# Reshaping a nanobody against a bacterial Ig-like protein

The target is a group 2 Ig-like protein from Mucilaginibacter yixingensis, or possibly one domain of it.

Target sequence: MKVKRIYGILFLILMIGAFSCQKADLQSVLQSISFNDQTLNLKVGDTQTLKPVFTPDSFSTLPVVWSTGDESVVTVSQTGIIYATSPGTTWVSVKDKNSATKGKLVIVVTN

Starting nanobody: EVQLVESGGGLVQAGGSLRLSCVASGIDFDSFALAWYRQPPGNERDWVATIFGSDEYYADSVKGRFTVSRDNAKNTLYLQMNSLEPEDTATYYCWDVWGPIWGQGTLVTVSS

Computed backbone of the complex, before any changes:
Amino acid sequence: MKVKRIYGILFLILMIGAFSCQKADLQSVLQSISFNDQTLNLKVGDTQTLKPVFTPDSFSTLPVVWSTGDESVVTVSQTGIIYATSPGTTWVSVKDKNSATKGKLVIVVTN
Amino acid sequence: EVQLVESGGGLVQAGGSLRLSCVASGIDFDSFALAWYRQPPGNERDWVATIFGSDEYYADSVKGRFTVSRDNAKNTLYLQMNSLEPEDTATYYCWDVWGPIWGQGTLVTVSS
């Protein structure tokens, strides 16, 4: 009886330990950068600060790089402020500086 | 590799209609934002319309006359152009918003 209880406890501790390692690995890795909407429609001359969502949100203070697909349609600052320059459709992206993880948003500019 | 092929251009009288097609290959068509642009003779390229998912966007100059649509089974983007005006004369291009890929264009001439 005592020997069976000891083995049962050791088995449960091993299963808990393995499960905890999997959980810790997910919390230590940036999984995605996204936007709440997949498109944003602006008028020429509009400006807006983009607010990307990091998963997990503990990564929200990481250094990022902002890019636009077409500066003649929309510009983006390195702080995520966009300016709508002329009618058209392009994208803005935000990328983790140190990984390939990025999020993209379609920008449609109308008059 | 993304490839875009436009067709359906031609000569039409003012008030007439045309439907342009853009066949796309090498993309996940359902997740792509696709656009129509046009370049009038001697002028810069102008945005016409965009479709992304179920969302459709139009330039003011074509709103109410042009309709963008897509057929996902055929990987094809359409531009239905009604009530054509001489000012609509241009080479029309299909464009993949996510990449630098332009089609070769199809010429539309609207005679007065």

Residues are numbered sequentially along each chain, without an antibody numbering scheme. All structures and effects on binding described here are computed, and none has been tested experimentally.

The nanobody lies across a surface made mostly of β-strands. Its framework residues Y37 and W47 and its CDR2 residue T50 all hydrogen-bond to target T89, and W47 also covers target P87, G88, V108 and T110. Elsewhere in CDR2, F52 and Y57 face the stretch around target T39, while A33 in CDR1 meets target V106. CDR3 spreads W95, V97 and W98 over target T89, T90, W91, K104 and V106.

Each variant is built from and compared with the parent sequence, meaning the best design so far. Substitutions are always in the nanobody.

## 1. F52V

F52 in CDR2 rests against target Q38, T39 and V106. With valine in its place, predicted affinity is higher, and this variant becomes the parent sequence. V52 reaches only target T39, so a compact side chain may suit this spot better than a ring that touches more of the surface.

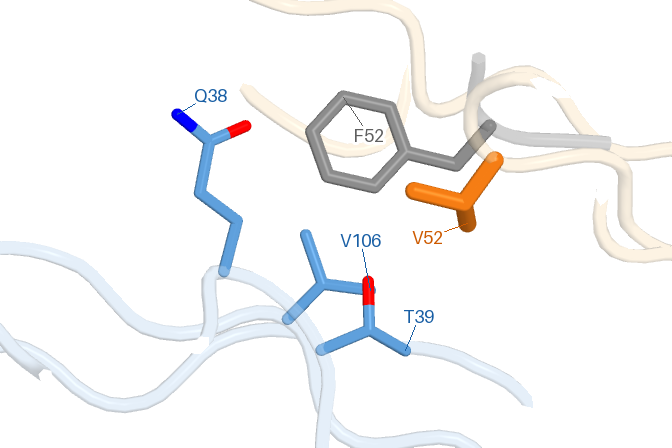
F52V beside target Q38, T39 and V106, with the old side chain gray, the new one orange and target residues blue. In every panel, a dashed line is a polar contact in that particular model; the description keeps to bonds found in a majority of the models.

## 2. D28P/V52Y

D28 in CDR1 has no consistent contact with the target, and V52 touches target T39. The pair is predicted to weaken binding. P28 stays off the interface, while Y52 regains the phenylalanine's contacts with target Q38 and V106. That fits the idea that a ring is unwelcome here, though proline could also be constraining CDR1.

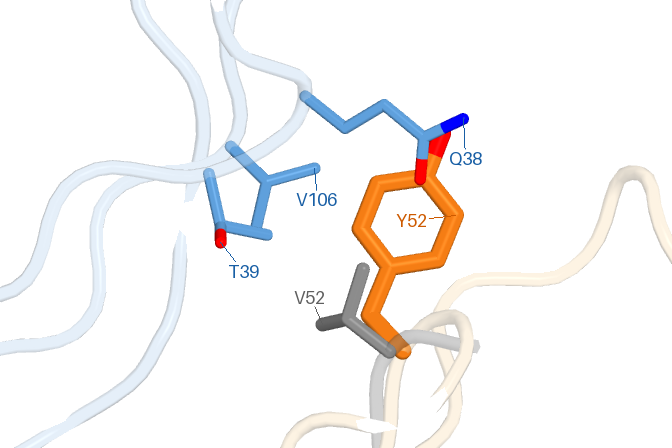
V52Y with target Q38, T39 and V106.

## 3. W98V/P100D

In CDR3, W98 lies over target W91, K104, L105 and V106, with a backbone hydrogen bond to K104. P100 makes no lasting contact. The modelled interface improves, and both substitutions are carried forward.

V98 keeps only the backbone bond, D100 meets target W91, and the nanobody's W95 gains contact with target T90 and W91. Removing a bulky ring and a rigid proline may let the loop settle differently, but their contributions cannot be separated.

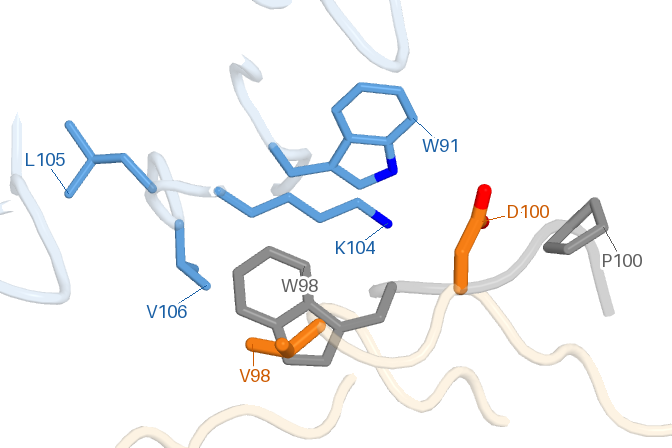
W98V/P100D near target W91, K104, L105 and V106.

## 4. V97P/D100V

V97 sits against target T89, T90 and V106, and D100 against target W91. Predicted affinity is much lower after this double substitution. P97 forms a backbone hydrogen bond to target W91 but loses target V106. V100 still touches W91, whereas the nanobody's W95 no longer does. Either change could have disturbed the fit of CDR3.

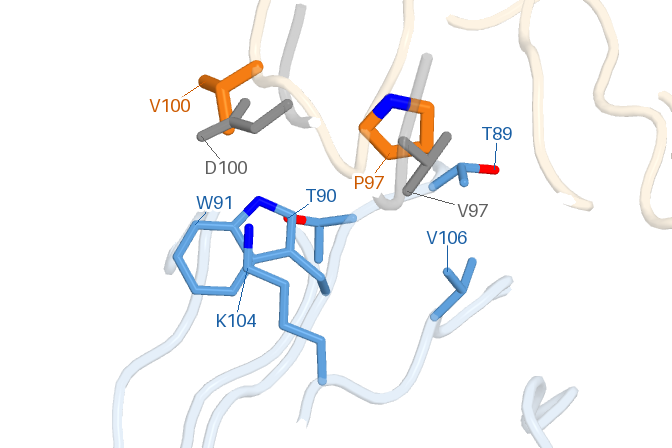
V97P/D100V facing target T89, T90, W91, K104 and V106.

## 5. F32M/T50F/Y57F

F32 in CDR1 touches target Q38, T50 hydrogen-bonds to target T89, and Y57 lies against target N41 and V108. Here the modelled interface deteriorates sharply.

M32 leaves the target, and F57 adds target T110. F50 spreads over target T39, T89, V106 and V108 but cannot make threonine's hydrogen bond, and the nanobody's W95 loses target T89 and T90. A large ring at this central position is a plausible culprit, although it is not tested alone.

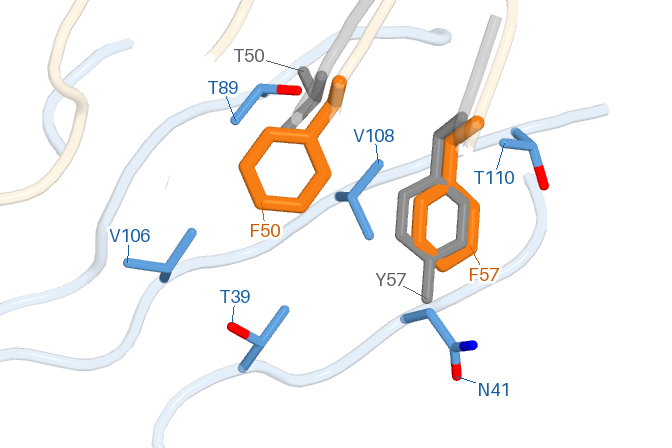
T50F and Y57F among target T39, N41, T89, V106, V108 and T110.

## 6. V52T/V97T/D100N

V52 contacts target T39, V97 contacts target T89, T90 and V106, and D100 contacts target W91. These replacements preserve shape, yet they are predicted to weaken binding greatly. T52 adds a hydrogen bond to target T39, T97 keeps valine's neighbours, and N100 loses its hold on target W91. That loss may matter, as may the cost of shielding new hydroxyl groups from water.

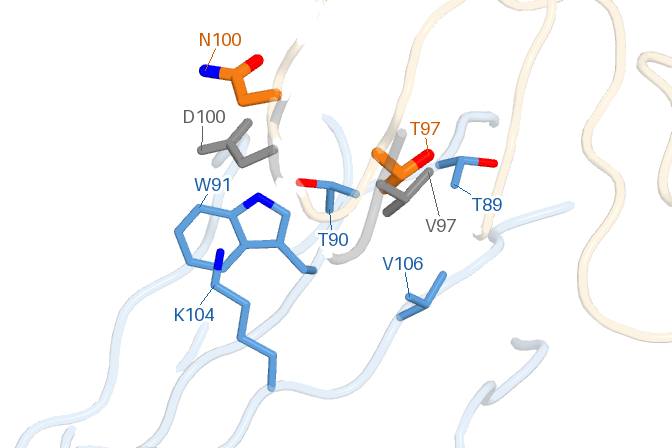
V97T and D100N alongside target T89, T90, W91, K104 and V106.

## 7. D100M

This variant changes only D100, which lies against target W91. Predicted affinity is lower. Methionine also touches W91, but the nanobody's W95 loses its contacts with target T89, T90 and W91. The short, charged aspartate may help CDR3 keep a shape that seats W95.

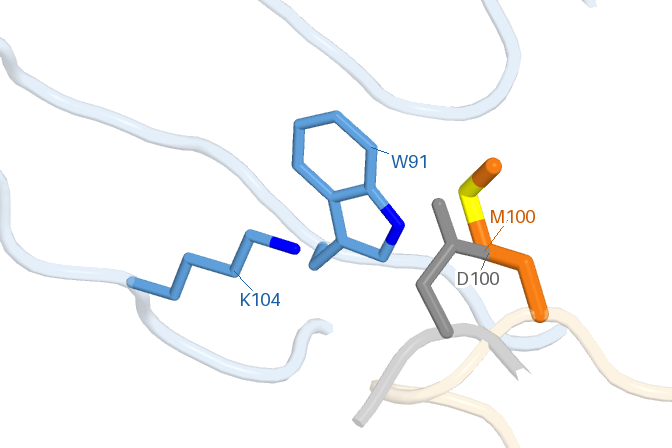
D100M next to target W91 and K104.

## 8. T50Y/V98L/D100M

In the parent sequence, T50 hydrogen-bonds to target T89, the V98 backbone bonds to target K104, and D100 touches target W91. Changing all three makes the modelled interface deteriorate severely.

Y50 trades the T89 bond for one to target T39 and reaches target V106 and V108. L98 adds contact with target K104 and V106, and M100 stays by target W91. Meanwhile, the nanobody's A33 loses target V106 and its W95 loses target T89 and T90. The larger side chains may be displacing their neighbours, and D100M is already unfavorable alone.

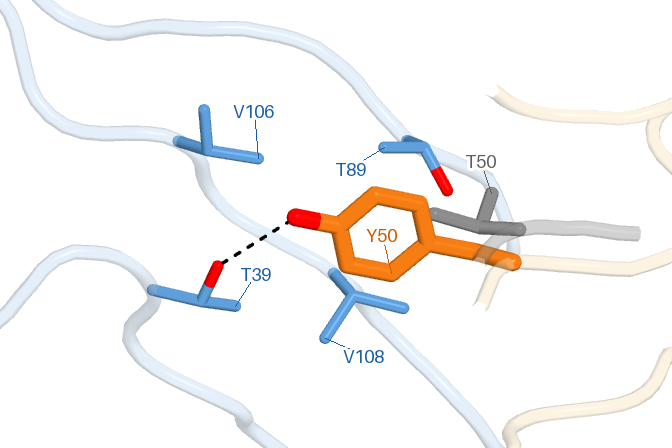
T50Y with target T39, T89, V106 and V108.

## 9. F29V/Y57F

F29 in CDR1 does not regularly meet the target, while Y57 rests against target N41 and V108. Predicted affinity is essentially unchanged, so the parent sequence stays. V29 remains away from the interface and F57 keeps the same partners, suggesting that the tyrosine hydroxyl contributes little.

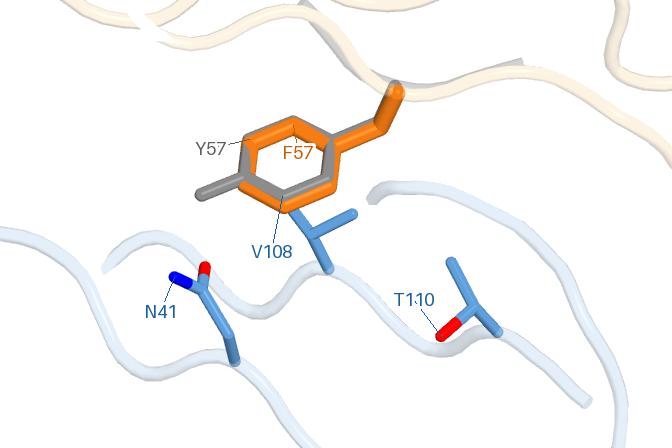
Y57F beside target N41, V108 and T110.

## 10. F32M/A33S/Y57K

F32 touches target Q38, A33 touches target V106, and Y57 covers target N41 and V108. The modelled interface holds about level, and the substitutions are not kept.

M32 only grazes target Q38, but S33 and the nanobody's S31 backbone now hydrogen-bond to it, and S33 retains target V106. K57 keeps tyrosine's partners and adds target T110, perhaps using its long aliphatic stem in place of the ring. These gains may be offset by the nanobody's W95 losing target W91.

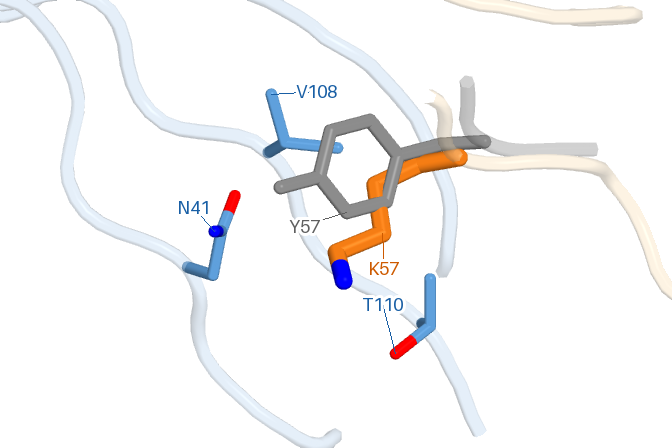
Y57K against target N41, V108 and T110.

## 11. F32S/Y57R

Again the substitutions replace F32, beside target Q38, and Y57, beside target N41 and V108. This combination is predicted to weaken binding. S32 hardly reaches Q38, R57 keeps both partners, and the nanobody's W95 loses target W91. New hydrogen bonds link the nanobody's S31 and D55 to target Q38 and N41, respectively. The contacts resemble those of variant 10 and do not explain the poorer result.

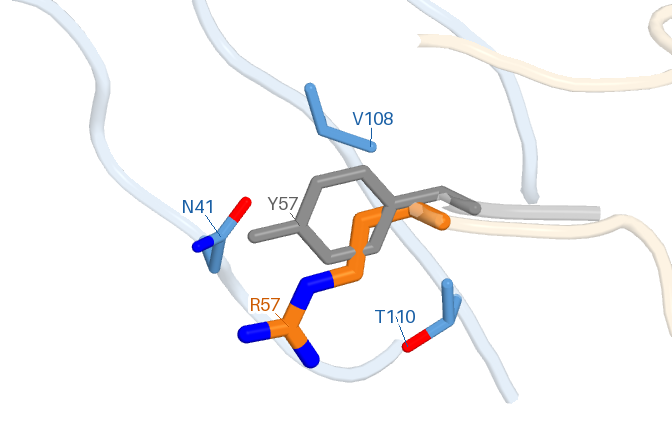
Y57R near target N41, V108 and T110.

## 12. V52I/Y57R/V97I

V52 meets target T39, Y57 meets target N41 and V108, and V97 meets target T89, T90 and V106. With these three replaced, predicted affinity is far lower. Both isoleucines keep the valines' partners, while R57 loses target N41. An extra carbon could crowd either valine site, but the contacts leave the size of the drop unexplained.

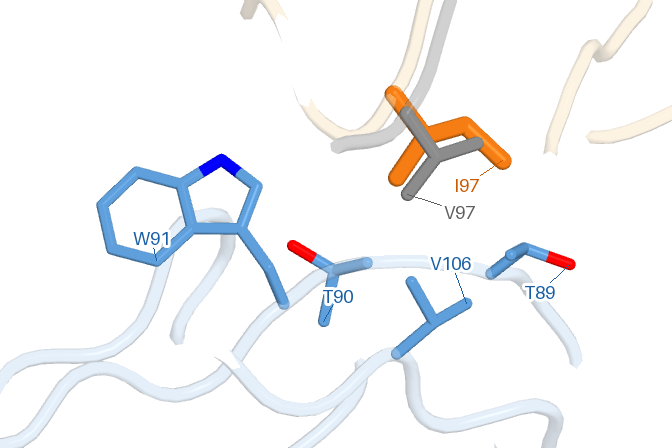
V97I facing target T89, T90, W91 and V106.

## 13. F32A/Y57F/V98A

F32 lies by target Q38, Y57 lies by target N41 and V108, and V98 bonds to target K104 through its backbone. Together the substitutions are predicted to strengthen binding, and all three enter the parent sequence.

A32 no longer touches the target, F57 extends to target T110, and A98 keeps the backbone bond. Since Y57F appeared in a neutral variant earlier, the smaller side chains may be responsible, though this comparison cannot apportion the gain.

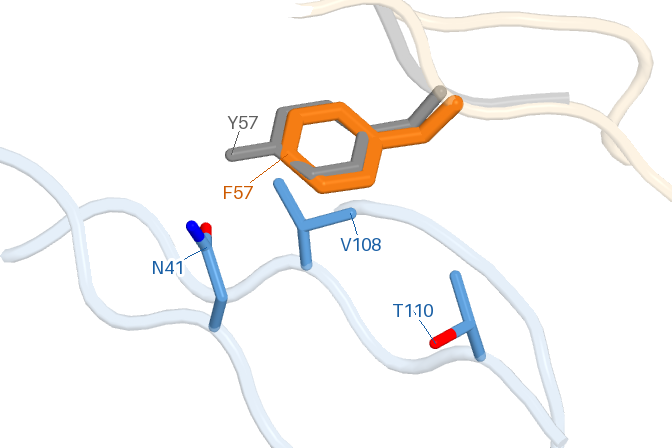
Y57F with target N41, V108 and T110.

## 14. A98V

A98 holds target K104 through a backbone hydrogen bond. When valine alone is restored, the modelled interface deteriorates. V98 keeps the bond and adds side-chain contact with K104, and the nanobody's W47 picks up target V108. Alanine therefore seems to account for at least part of the previous gain, perhaps because it lets the backbone approach without crowding.

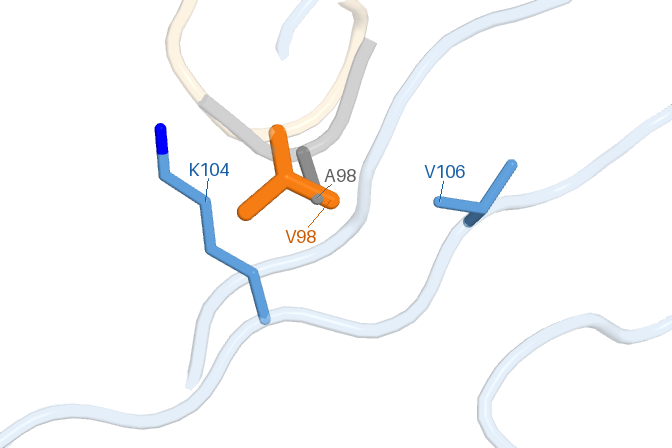
A98V beside target K104 and V106.

## 15. V52R/F57T/D100W

V52 touches target T39, F57 covers target N41, V108 and T110, and D100 touches target W91. Predicted affinity is much lower for this variant. It has no reliable modelled position on the target, so its contacts cannot be read. Bulk at 52 and 100 and the lost ring at 57 are all possible causes.

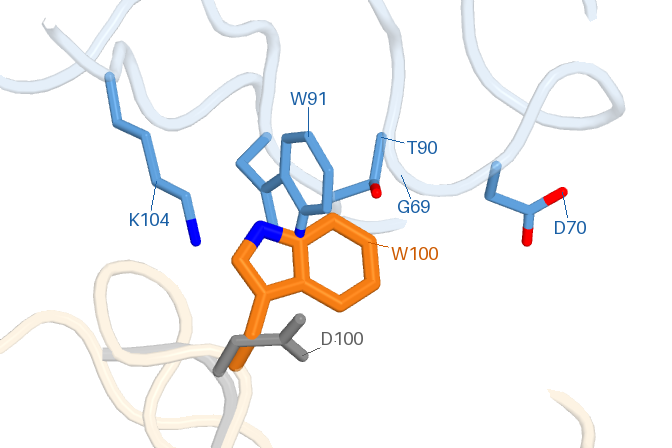
D100W laid onto the parent's pose, near target G69, D70, T90, W91 and K104.

## 16. T50Y/D100G

T50 supplies a hydrogen bond to target T89, and D100 rests against target W91. The pair is predicted to weaken binding drastically, and how the nanobody would sit becomes uncertain. Tyrosine may crowd the centre of the interface, while glycine may leave CDR3 too flexible.

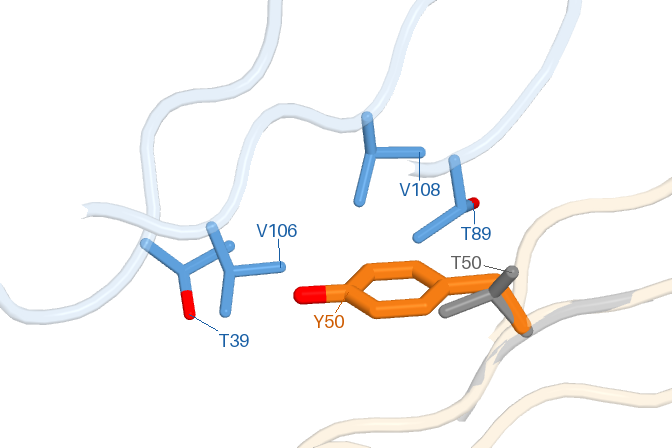
T50Y laid onto the parent's pose, with target T39, T89, V106 and V108.

## 17. A33F

A33 in CDR1 sits against target V106. Enlarging it to phenylalanine gives a lower predicted affinity. F33 reaches target Q38, T39 and V106, the same patch that aromatic residues at 52 covered. Given that serine was tolerated in variant 10, this position probably favors a small side chain.

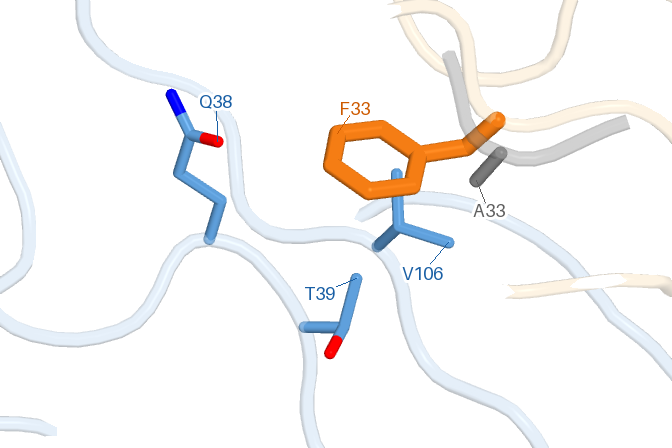
A33F against target Q38, T39 and V106.

## 18. A33M/T50H/D100A

A33 contacts target V106, T50 bonds to target T89, and D100 contacts target W91. The modelled interface deteriorates greatly, leaving no trustworthy arrangement of the complex. Larger residues at 33 and 50 may compete for space near target V106, and losing the aspartate could add to the cost.

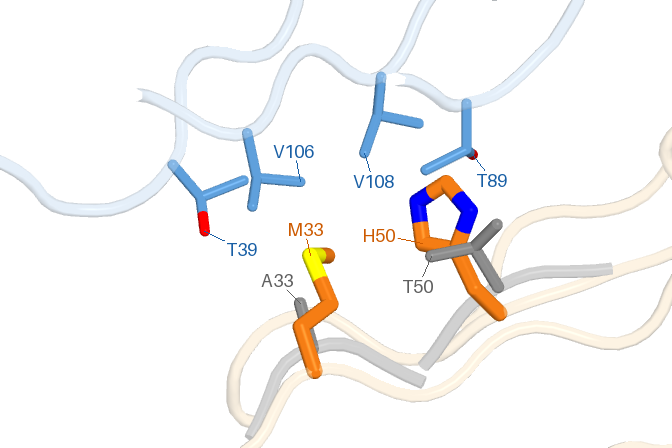
T50H and A33M laid onto the parent's pose, near target T39, T89, V106 and V108.

## 19. D100Y

Here tyrosine alone replaces D100, the neighbour of target W91. The substitution is predicted to weaken binding substantially. Y100 touches target W91 and K104 and hydrogen-bonds to K104, but the nanobody's W95 loses target T90 and W91. As with methionine, a larger residue appears to unseat W95, and the new bond does not compensate.

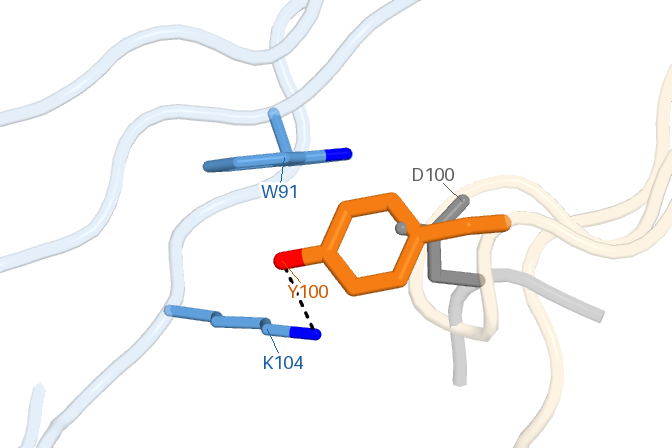
D100Y next to target W91 and K104.

## What this target wants from a binder

The best design is variant 13, which carries F32A/F52V/Y57F/W98A/P100D relative to the start. Its predicted affinity is much higher than the starting nanobody's, and its interface is modelled with confidence.

Final sequence: EVQLVESGGGLVQAGGSLRLSCVASGIDFDSAALAWYRQPPGNERDWVATIVGSDEFYADSVKGRFTVSRDNAKNTLYLQMNSLEPEDTATYYCWDVAGDIWGQGTLVTVSS

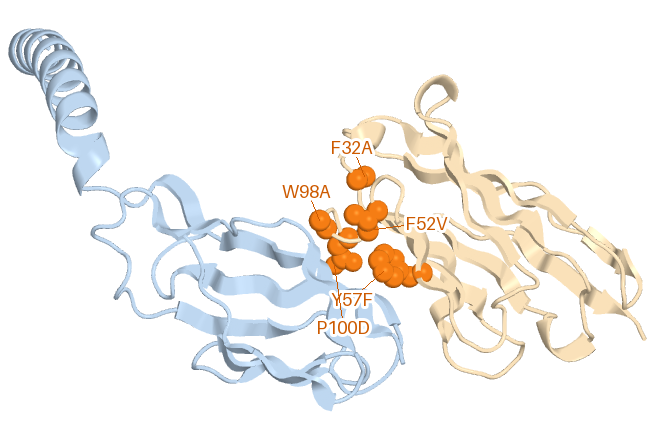
The final complex, with the target pale blue, the nanobody pale orange and side chains that differ from the start as orange spheres.

The interface centres on target T89, which hydrogen-bonds to the nanobody's Y37, W47 and T50. The nanobody's W95 and V97 cover the adjoining strand surface, and its D60 bonds to target N111. The predictions favor keeping the small hydroxyl-bearing threonine at 50 and the compact valine at 97. Every variant that changes either fares much worse, although each carries other substitutions too.

Around this centre, the predictions favor small side chains: alanine at 33 against target V106, valine at 52 against target T39, and alanine at 98, whose backbone bonds to target K104. At 100, aspartate beside target W91 is preferred to the alternatives tried. Position 57 is more permissive, with phenylalanine a good fit over target N41, V108 and T110, and position 32 need not touch the target at all.

Above all, the predictions argue against adding bulk to gain contacts. Aromatic residues at 33, 50, 52 and 100 reach more of the target yet belong to poorer designs, and those at 50 and 100 come with W95 losing part of its hold on target T89, T90 and W91.